Substitutions in a nanobody against a Mycena RlpA-like protein

An aspartate on a target loop, flanked by a proline and a glycine, draws salt bridges from both an arginine and a lysine of the starting nanobody. The target is an RlpA-like double-psi beta-barrel domain-containing protein from Mycena, and the binder is a 122-residue VHH. All structures and binding changes here are computed predictions, not experimental observations.

Target sequence: MQFKFLALLSAFVTVAVAQELEDSGHLFIPDGALGSCGNPVLDTDLAVALGPAHWSDAFCGQTIQVAVQGSPSETVSVVVQDECLTCLKNQILLTPAAFTALIGNSPNKTIPVIYNLPE

Starting binder: QVQLVESGGGSAQPGGSLRLSCAVSGSIFEIFSLGWFRQAPGKQRELVARIRDYRISPNYADSVKGRFTISRDNGWNTVYLQSNSLKPEDSAVYYCNVKSADEDSIEPVDYWGQGTQVTVSS

The two are predicted to dock like this:
């Protein structure tokens, strides 16, 4: 008499939730300086520097979406090109071109942002 | 009024050292970088060393790496250039530079000192 045990395989579906991060975005002036990704970063590039909490060499050259918190659907695509070693928590740095794309011709040097990391 | 005043220039023998200082005074809205540039006769002004507000490690021109050290005080009121192992090729007018925010524009403002002469004997 053979007892066959039916093993129920519970499949755990791990849903990768896109991490939306909120903090301040600060203007930085790379002025053609070599970034942490090994490329010169121009003020006219649509570029971002990530803080130590989120920095990875694997993100170099990848695009992320950034928006002003008050307008989360109006995103600007920026390329990860540098590390912000002085940034706290979820703070990021944005080039002048990225700032202009987000808020237009404004003298503001700090804006409330929402952004994602590359997946 | 923003003022940058360099000091510590002068003459040195090859292999000698000079310490340049730059005193920064006046109302500066927000500093993005402090640096030293130099200009030899008949040449373009070139970067020597720069500290940026978002980085810990300074940036150096290849020609001075390992010989020159830039530093600053905690208040960003003084920037220094310790210039060791001097060569005749280092002879130039050295300029202090501050790049700061402008309250009325996204575009930064550059401030320059009057320059200090460094002369290394040939």
């Amino acid at each position: 008499m053979q007892f066959k045990f039916l093993a129920l395989l519970s499949a755990f579906v791990t849903v990768a939730v896109a991490q939306e991060l909120e903090d301040s975005g600060h203007l930085f002036i790379p002025d053609g300086a070599l970034g942490s990704c090994g490329n010169p970063v121009l003020d006219t590039d649509l570029a971002v520097a990530l803080g130590p909490a989120h920095w990875s060499d694997a993100f170099c050259g990848q695009t992320i979406q950034v928006a002003v918190q008050g307008s989360p659907s109006e995103t600007v695509s920026v390329v990860v090109q540098d590390e912000c070693l002085t940034c706290l928590k979820n703070q990021i740095l944005l080039t002048p071109a990225a700032f202009t794309a987000l808020i237009g011709n404004s003298p503001n040097k700090t804006i409330p942002v929402i952004y994602n990391l590359p997946e | 009024q923003v003022q940058l005043v360099e000091s510590g220039g002068g003459s040195a023998q090859p292999g000698g050292s000079l310490r340049l200082s730059c005193a920064v005074s006046g109302s500066i809205f927000e500093i993005f970088s402090l640096g030293w540039f130099r200009q030899a006769p008949g040449k373009q002004r070139e970067l020597v060393a720069r500290i940026r507000d978002y980085r810990i490690s300074p940036n150096y021109a290849d020609s001075v790496k390992g010989r020159f050290t830039i530093s600053r005080d905690n208040g960003w009121n003084t920037v220094y250039l310790q210039s060791n192992s001097l060569k005749p090729e280092d002879s130039a007018v050295y300029y202090c530079n501050v790049k700061s925010a402008d309250e009325d524009s996204i575009e930064p403002v550059d401030y320059w000192g009057q320059g200090t002469q460094v002369t290394v004997s040939s």

Numbering runs sequentially along each chain and follows no antibody scheme. Substitutions are always in the binder. Each variant is made from and compared with the baseline, the best design so far.

Variant 1. In CDR3, K99 lies against target I29 and D31 and forms a salt bridge with that aspartate. What does K99→V do? Result: It is predicted to weaken binding greatly, and no reliable pose emerges. Short, uncharged valine cannot pair with the aspartate, which probably explains the loss. The baseline stays.

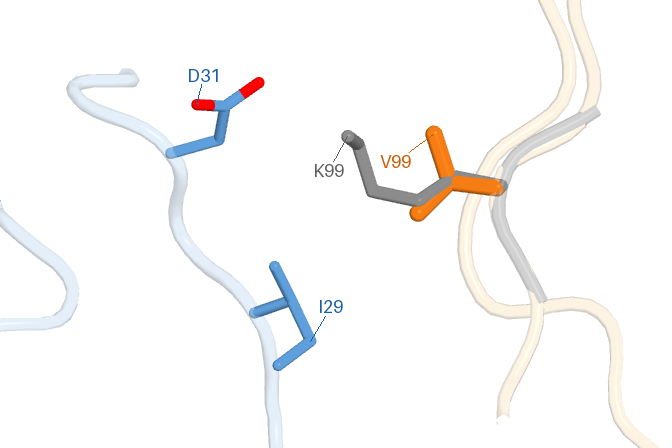
K99→V near target I29 and D31, with the variant laid onto the earlier pose (old side chain gray, new one orange, target residues blue). Dashes in these pictures mark polar contacts in a single prediction; the text goes by what most predictions agree on, which may be fewer bonds.

Variant 2. I56 in CDR2 rests on target L85. How does I56→T fare? Result: Predicted affinity increases, and this variant becomes the baseline. The smaller, more polar threonine rests on the same leucine, so the contacts do not explain the gain.

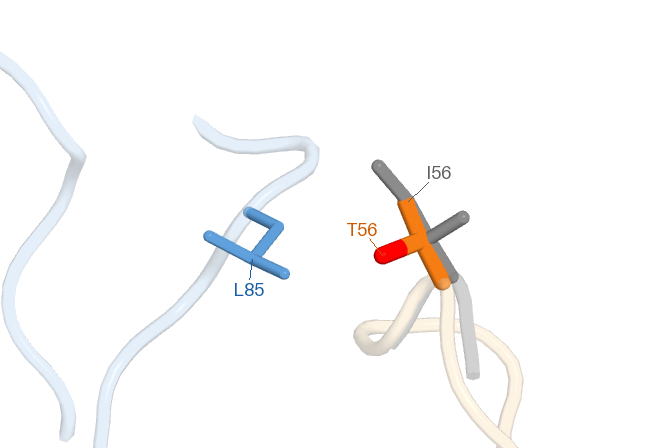
I56→T beside target L85.

Variant 3. Y54 in CDR2 packs against target F28 and L93 and shares a backbone hydrogen bond with L85. Its neighbor R55 hydrogen-bonds to target S36 and pairs with D82. In CDR3, S105 has a backbone hydrogen bond to target K109, while I106 meets target L27 and F99. What follows from Y54→G + R55→T + S105→R + I106→N? Result: The variant is predicted to bind far more weakly, cannot be placed with confidence, and is dropped. Removing two hydrophobic contacts and a salt bridge is plausibly too much, though no single substitution can be blamed.

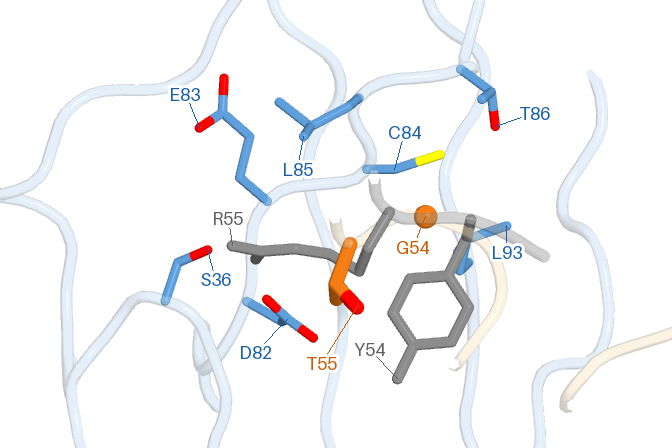
Y54→G and R55→T near target S36, D82, L85 and L93.

Variant 4. R52 in CDR2 touches target A33, hydrogen-bonds to the L34 backbone and forms a salt bridge with D82. What is the effect of R52→F? Result: It is predicted to strengthen binding greatly and is carried forward. The ring covers target P30 and A33, suggesting that a nonpolar side chain is worth more here than the charge pair. Binder R55 takes over the bond to the target L34 backbone and releases S36, while binder Y54 loses its backbone bond with target L85.

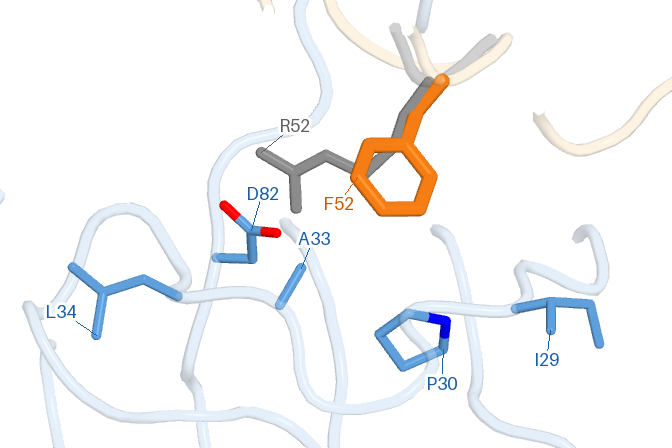
R52→F among target I29, P30, A33, L34 and D82.

Variant 5. E30 in CDR1 has no lasting contact with the target. What does E30→Y change? Result: The substitution is predicted to be neutral and is not kept. Tyrosine finds no steady partner either, which likely explains this. Elsewhere, binder F29 replaces A101 against target K109, and binder R50 and Y54 gain hydrogen bonds to target D31 and T86, respectively, with no net benefit.

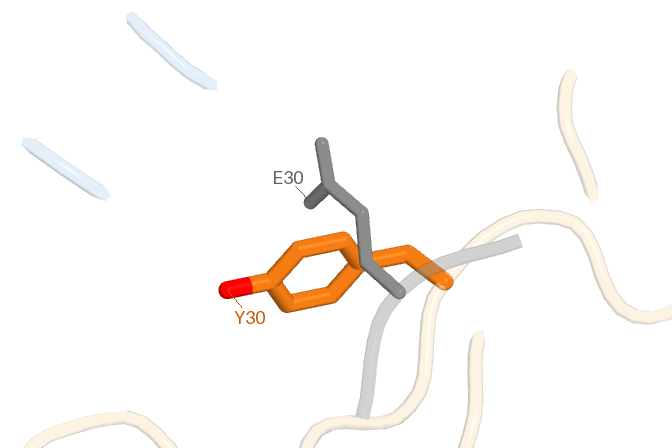
E30→Y, with no target residue close enough to be drawn.

Variant 6. T56 now only grazes target L85. How does the reversal T56→I compare? Result: Predicted affinity is about the same, so threonine stays. Isoleucine sits more fully against the leucine, but that contact seems to count for little. The earlier preference for threonine evidently depends on its surroundings.

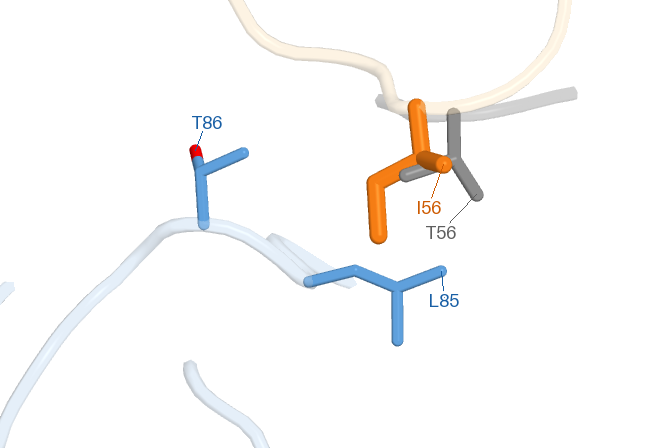
T56→I beside target L85 and T86.

Variant 7. R55 bonds to the target L34 backbone and pairs with D82. In CDR3, D102 and S105 make backbone hydrogen bonds to target K109, and E103 brushes P107 and K109. What comes of R55→H + D102→Y + E103→D + S105→Q? Result: Predicted affinity decreases sharply, and the baseline stands. H55 only skims target D82 and E83, the three new CDR3 residues have no steady contacts, and binder A101 leaves target K109. Losing polar links in two loops is the likely cause, but their shares cannot be separated.

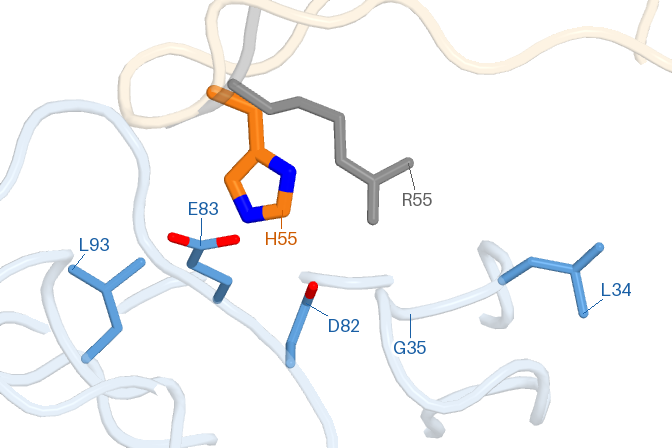
R55→H near target L34, D82 and E83.

Variant 8. F29 in CDR1 has no steady partner, and R55 holds target L34 and D82. In CDR3, A101 rests on target K109, and D104 grazes P107. How does F29→D + R55→K + A101→V + D104→G fare? Result: The variant is predicted to bind more tightly, and all four substitutions enter the baseline. Binder D29 forms a salt bridge with target K109, which binder E30 and F32 now also contact, while D102 and S105 lose their bonds to it. K55 keeps only the target L34 bond, V101 lightly touches target L27, I29 and K109, and G104 still grazes P107. Binder R50 gains a bond to the target D31 backbone. The new charge pair may help, but it is not tested alone.

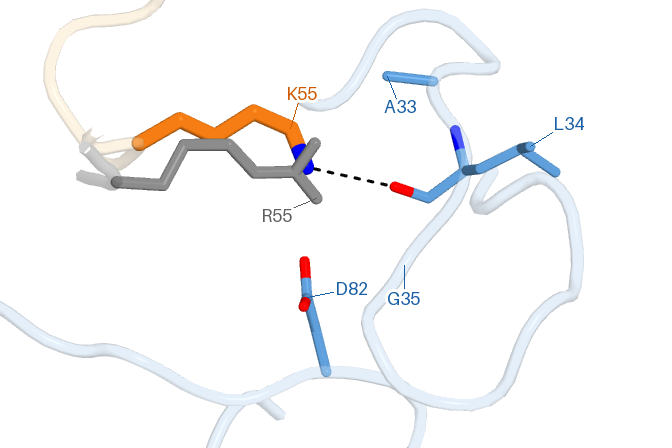
R55→K near target A33, L34, G35 and D82.

Variant 9. E30 now lies against target K109. What does E30→I do? Result: Predicted binding is essentially unchanged, and glutamate stays. Isoleucine meets the same lysine, although binder F32 loses contact with it. Together with the tyrosine variant, this suggests that position 30 needs no particular charge.

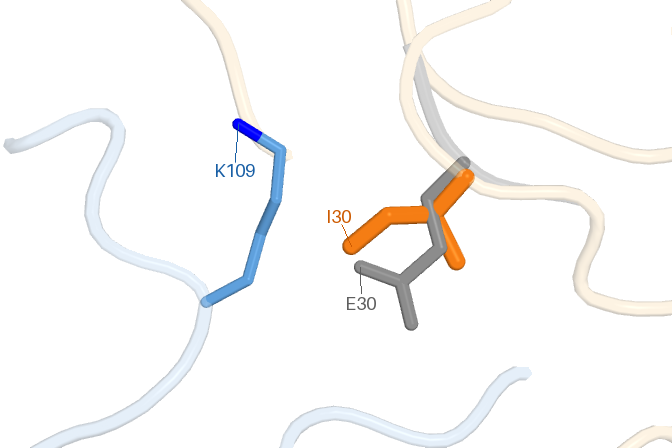
E30→I beside target K109.

Variant 10. I106 sits against target L27, F99 and P107. What is the effect of I106→W? Result: It is predicted to be deleterious and is set aside. Tryptophan reaches target P96, F99, T100 and S106 and hydrogen-bonds to the target backbone at G104 and S106, while binder K55 gains a salt bridge with target D82. Yet the ring gives up target L27 and P107, so it may fit this patch less well than compact isoleucine despite touching more.

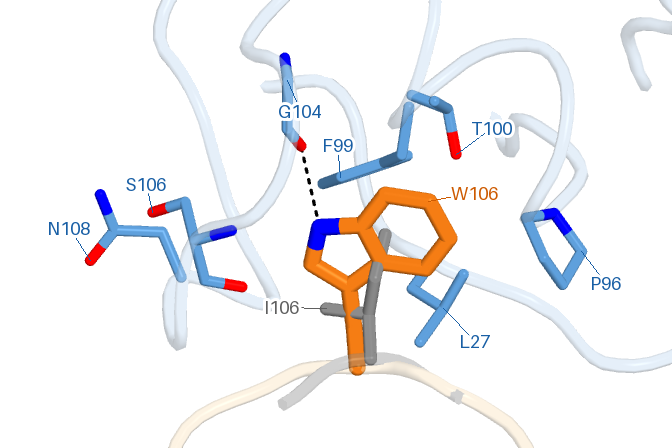
I106→W among target L27, P96, F99, T100, G104 and S106.

Variant 11. Binder D29 pairs with target K109, and F32 contacts target L27, I29 and K109. Y54 covers target F28, P30 and L93, while G104 grazes P107. What follows from D29→Y + F32→W + Y54→D + G104→D? Result: The set is predicted to weaken binding severely and is discarded. The nanobody adopts a different pose, with Y29 brushing target P52 and A53, W32 brushing L88, and neither new aspartate making steady contact. The original pose probably needs some of the replaced side chains, though which ones is unresolved.

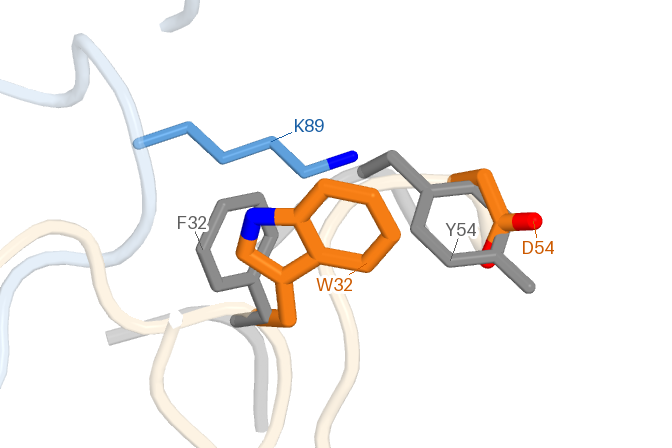
Y54→D and F32→W with target K109's fellow lysine K89, the old binder laid onto the new pose.

Variant 12. E30 touches target K109, F52 covers target P30 and A33, D53 has no steady partner, and G104 grazes target P107. How does E30→S + F52→S + D53→N + G104→D compare? Result: Predicted affinity decreases, so the baseline holds. S30 keeps the lysine contact and D104 skims target N105 and P107, but S52 and N53 make no lasting contact. Among other shifts, binder R50 loses its bond to the target D31 backbone, and K55 pairs with target D82. Uncovering the proline and alanine is a plausible cause, though it is not isolated.

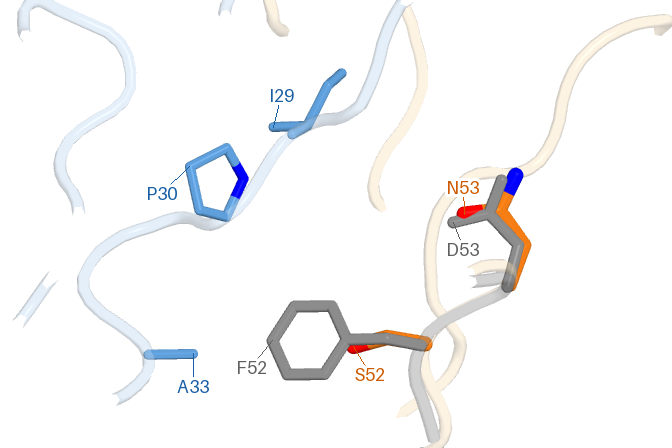
F52→S and D53→N near target I29, P30 and A33.

Variant 13. F52 covers target P30 and A33, and K55 bonds to the target L34 backbone. V101 lightly touches target L27, I29 and K109, and G104 grazes P107. What happens when F52→R + K55→R + V101→A + G104→D restores their starting residues? Result: The variant is predicted to bind much more weakly and is not kept. Several early contacts return, including R55 with target S36 and D82, and A101 with K109. However, R52 leaves target P30 for the L34 backbone, and binder E30 and F32 release target K109. This agrees with the preference for phenylalanine in variant 4, although the other reversals may contribute.

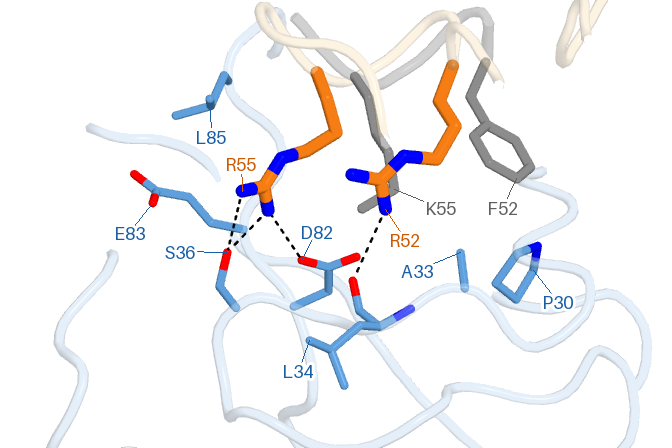
K55→R and F52→R near target P30, A33, L34, S36, D82 and L85.

Variant 14. K99 still lies against target I29 and pairs with D31. What does K99→L do? Result: Predicted affinity decreases steeply, no dependable pose is found, and lysine stays. Leucine is longer than valine but meets the same fate, pointing to a need for the positive charge rather than nonpolar bulk.

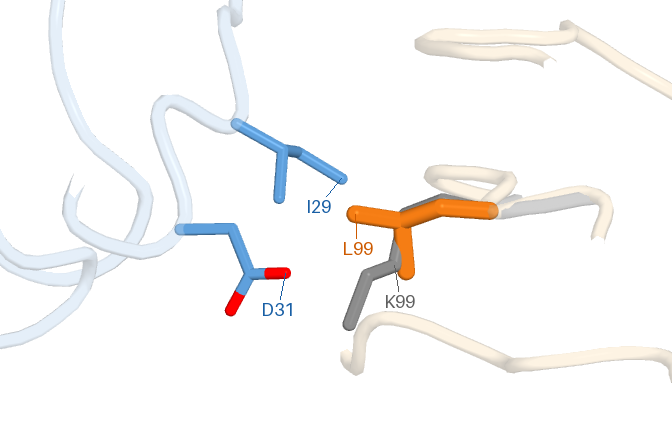
K99→L near target I29 and D31, with the variant laid onto the earlier pose.

Variant 15. S105 makes only slight contact with target P107. How does S105→L fare? Result: It is predicted to weaken binding, and serine is retained. Leucine merely brushes target S106 and P107. The contacts do not explain the loss, though a largely exposed hydrophobic side chain could be unfavorable.

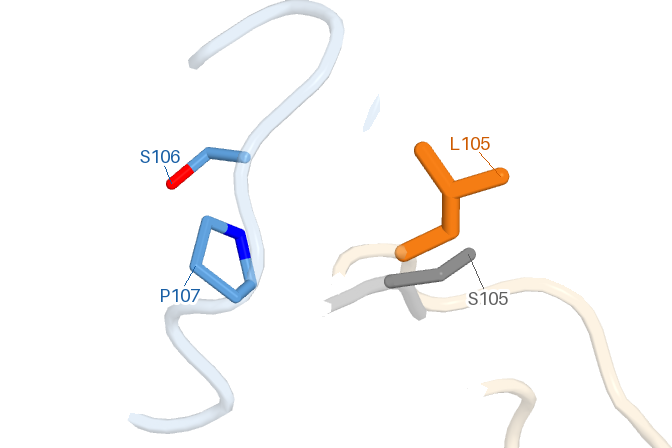
S105→L beside target S106 and P107.

Variant 16. F52 lies over target P30 and A33. What is the effect of F52→L? Result: The substitution is predicted to be neutral, and phenylalanine stays. Leucine only lightly touches target I29 and A33, while binder K55 gains a salt bridge with target D82, perhaps compensating. An aromatic ring appears to be optional here.

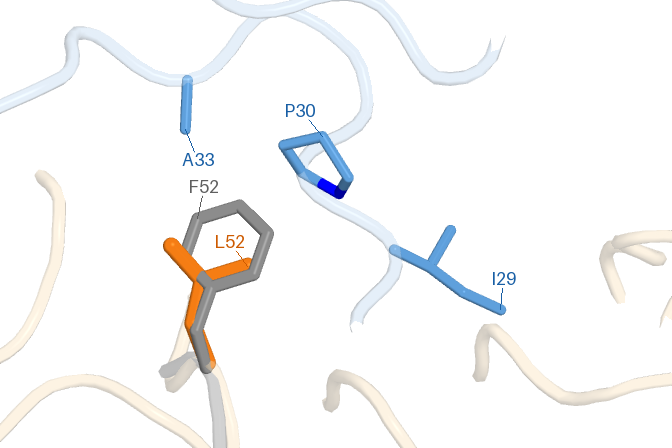
F52→L near target I29, P30 and A33.

Variant 17. F52 covers target P30 and A33, and K99 contacts target I29 and D31. G104 grazes target P107, while I106 meets target L27, F99 and P107. What comes of F52→W + K99→Y + G104→S + I106→V? Result: The set is predicted to be strongly deleterious, yields no trustworthy pose, and is dropped. Given variants 1 and 14, losing the lysine could suffice, so little can be inferred about the other substitutions.

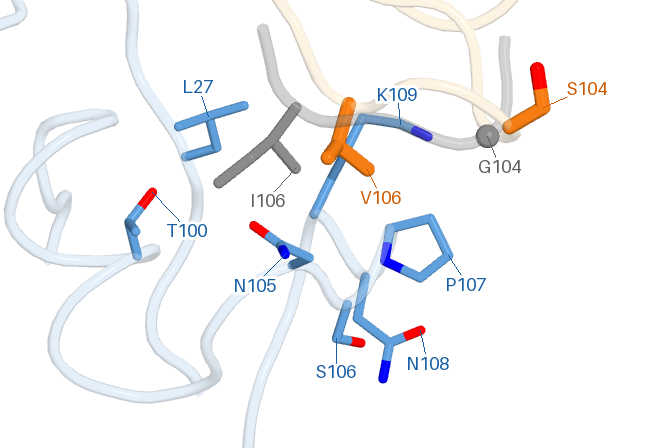
I106→V and G104→S near target L27, T100, S106, P107 and K109, with the variant laid onto the earlier pose.

The best design overall is variant 8, carrying F29→D + R52→F + R55→K + I56→T + A101→V + D104→G. It is predicted to bind far more tightly than the start, and its interface is modelled with confidence.

Final binder: QVQLVESGGGSAQPGGSLRLSCAVSGSIDEIFSLGWFRQAPGKQRELVARIFDYKTSPNYADSVKGRFTISRDNGWNTVYLQSNSLKPEDSAVYYCNVKSVDEGSIEPVDYWGQGTQVTVSS

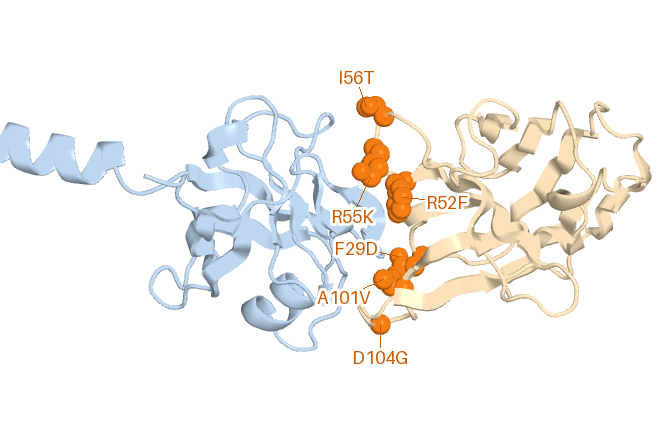
The final complex, with the target pale blue, the binder pale orange and side chains that differ from the start shown as orange spheres.

The predictions favor a binder that meets target D31 with positive charge and covers the nearby nonpolar surface. Lysine at binder position 99 is the clearest requirement, joined at the aspartate by binder R50. Position 52 favors phenylalanine or leucine near target A33, and position 106 favors isoleucine over tryptophan against target L27, F99 and P107.

Other features of the favored design are not tested singly. Binder F32, Y54 and P108 supply hydrophobic contacts around target L27 through P30, D29 offers an acid to target K109, and K55 donates a hydrogen bond to the target L34 backbone. Binder positions 30 and 56 are more tolerant.

The predictions argue against an uncharged residue at 99, arginine at 52, leucine at 105, tryptophan at 106, and replacing several interface side chains with poorly matched ones at once. Extra contacts, including a salt bridge to target D82, do not by themselves raise predicted affinity.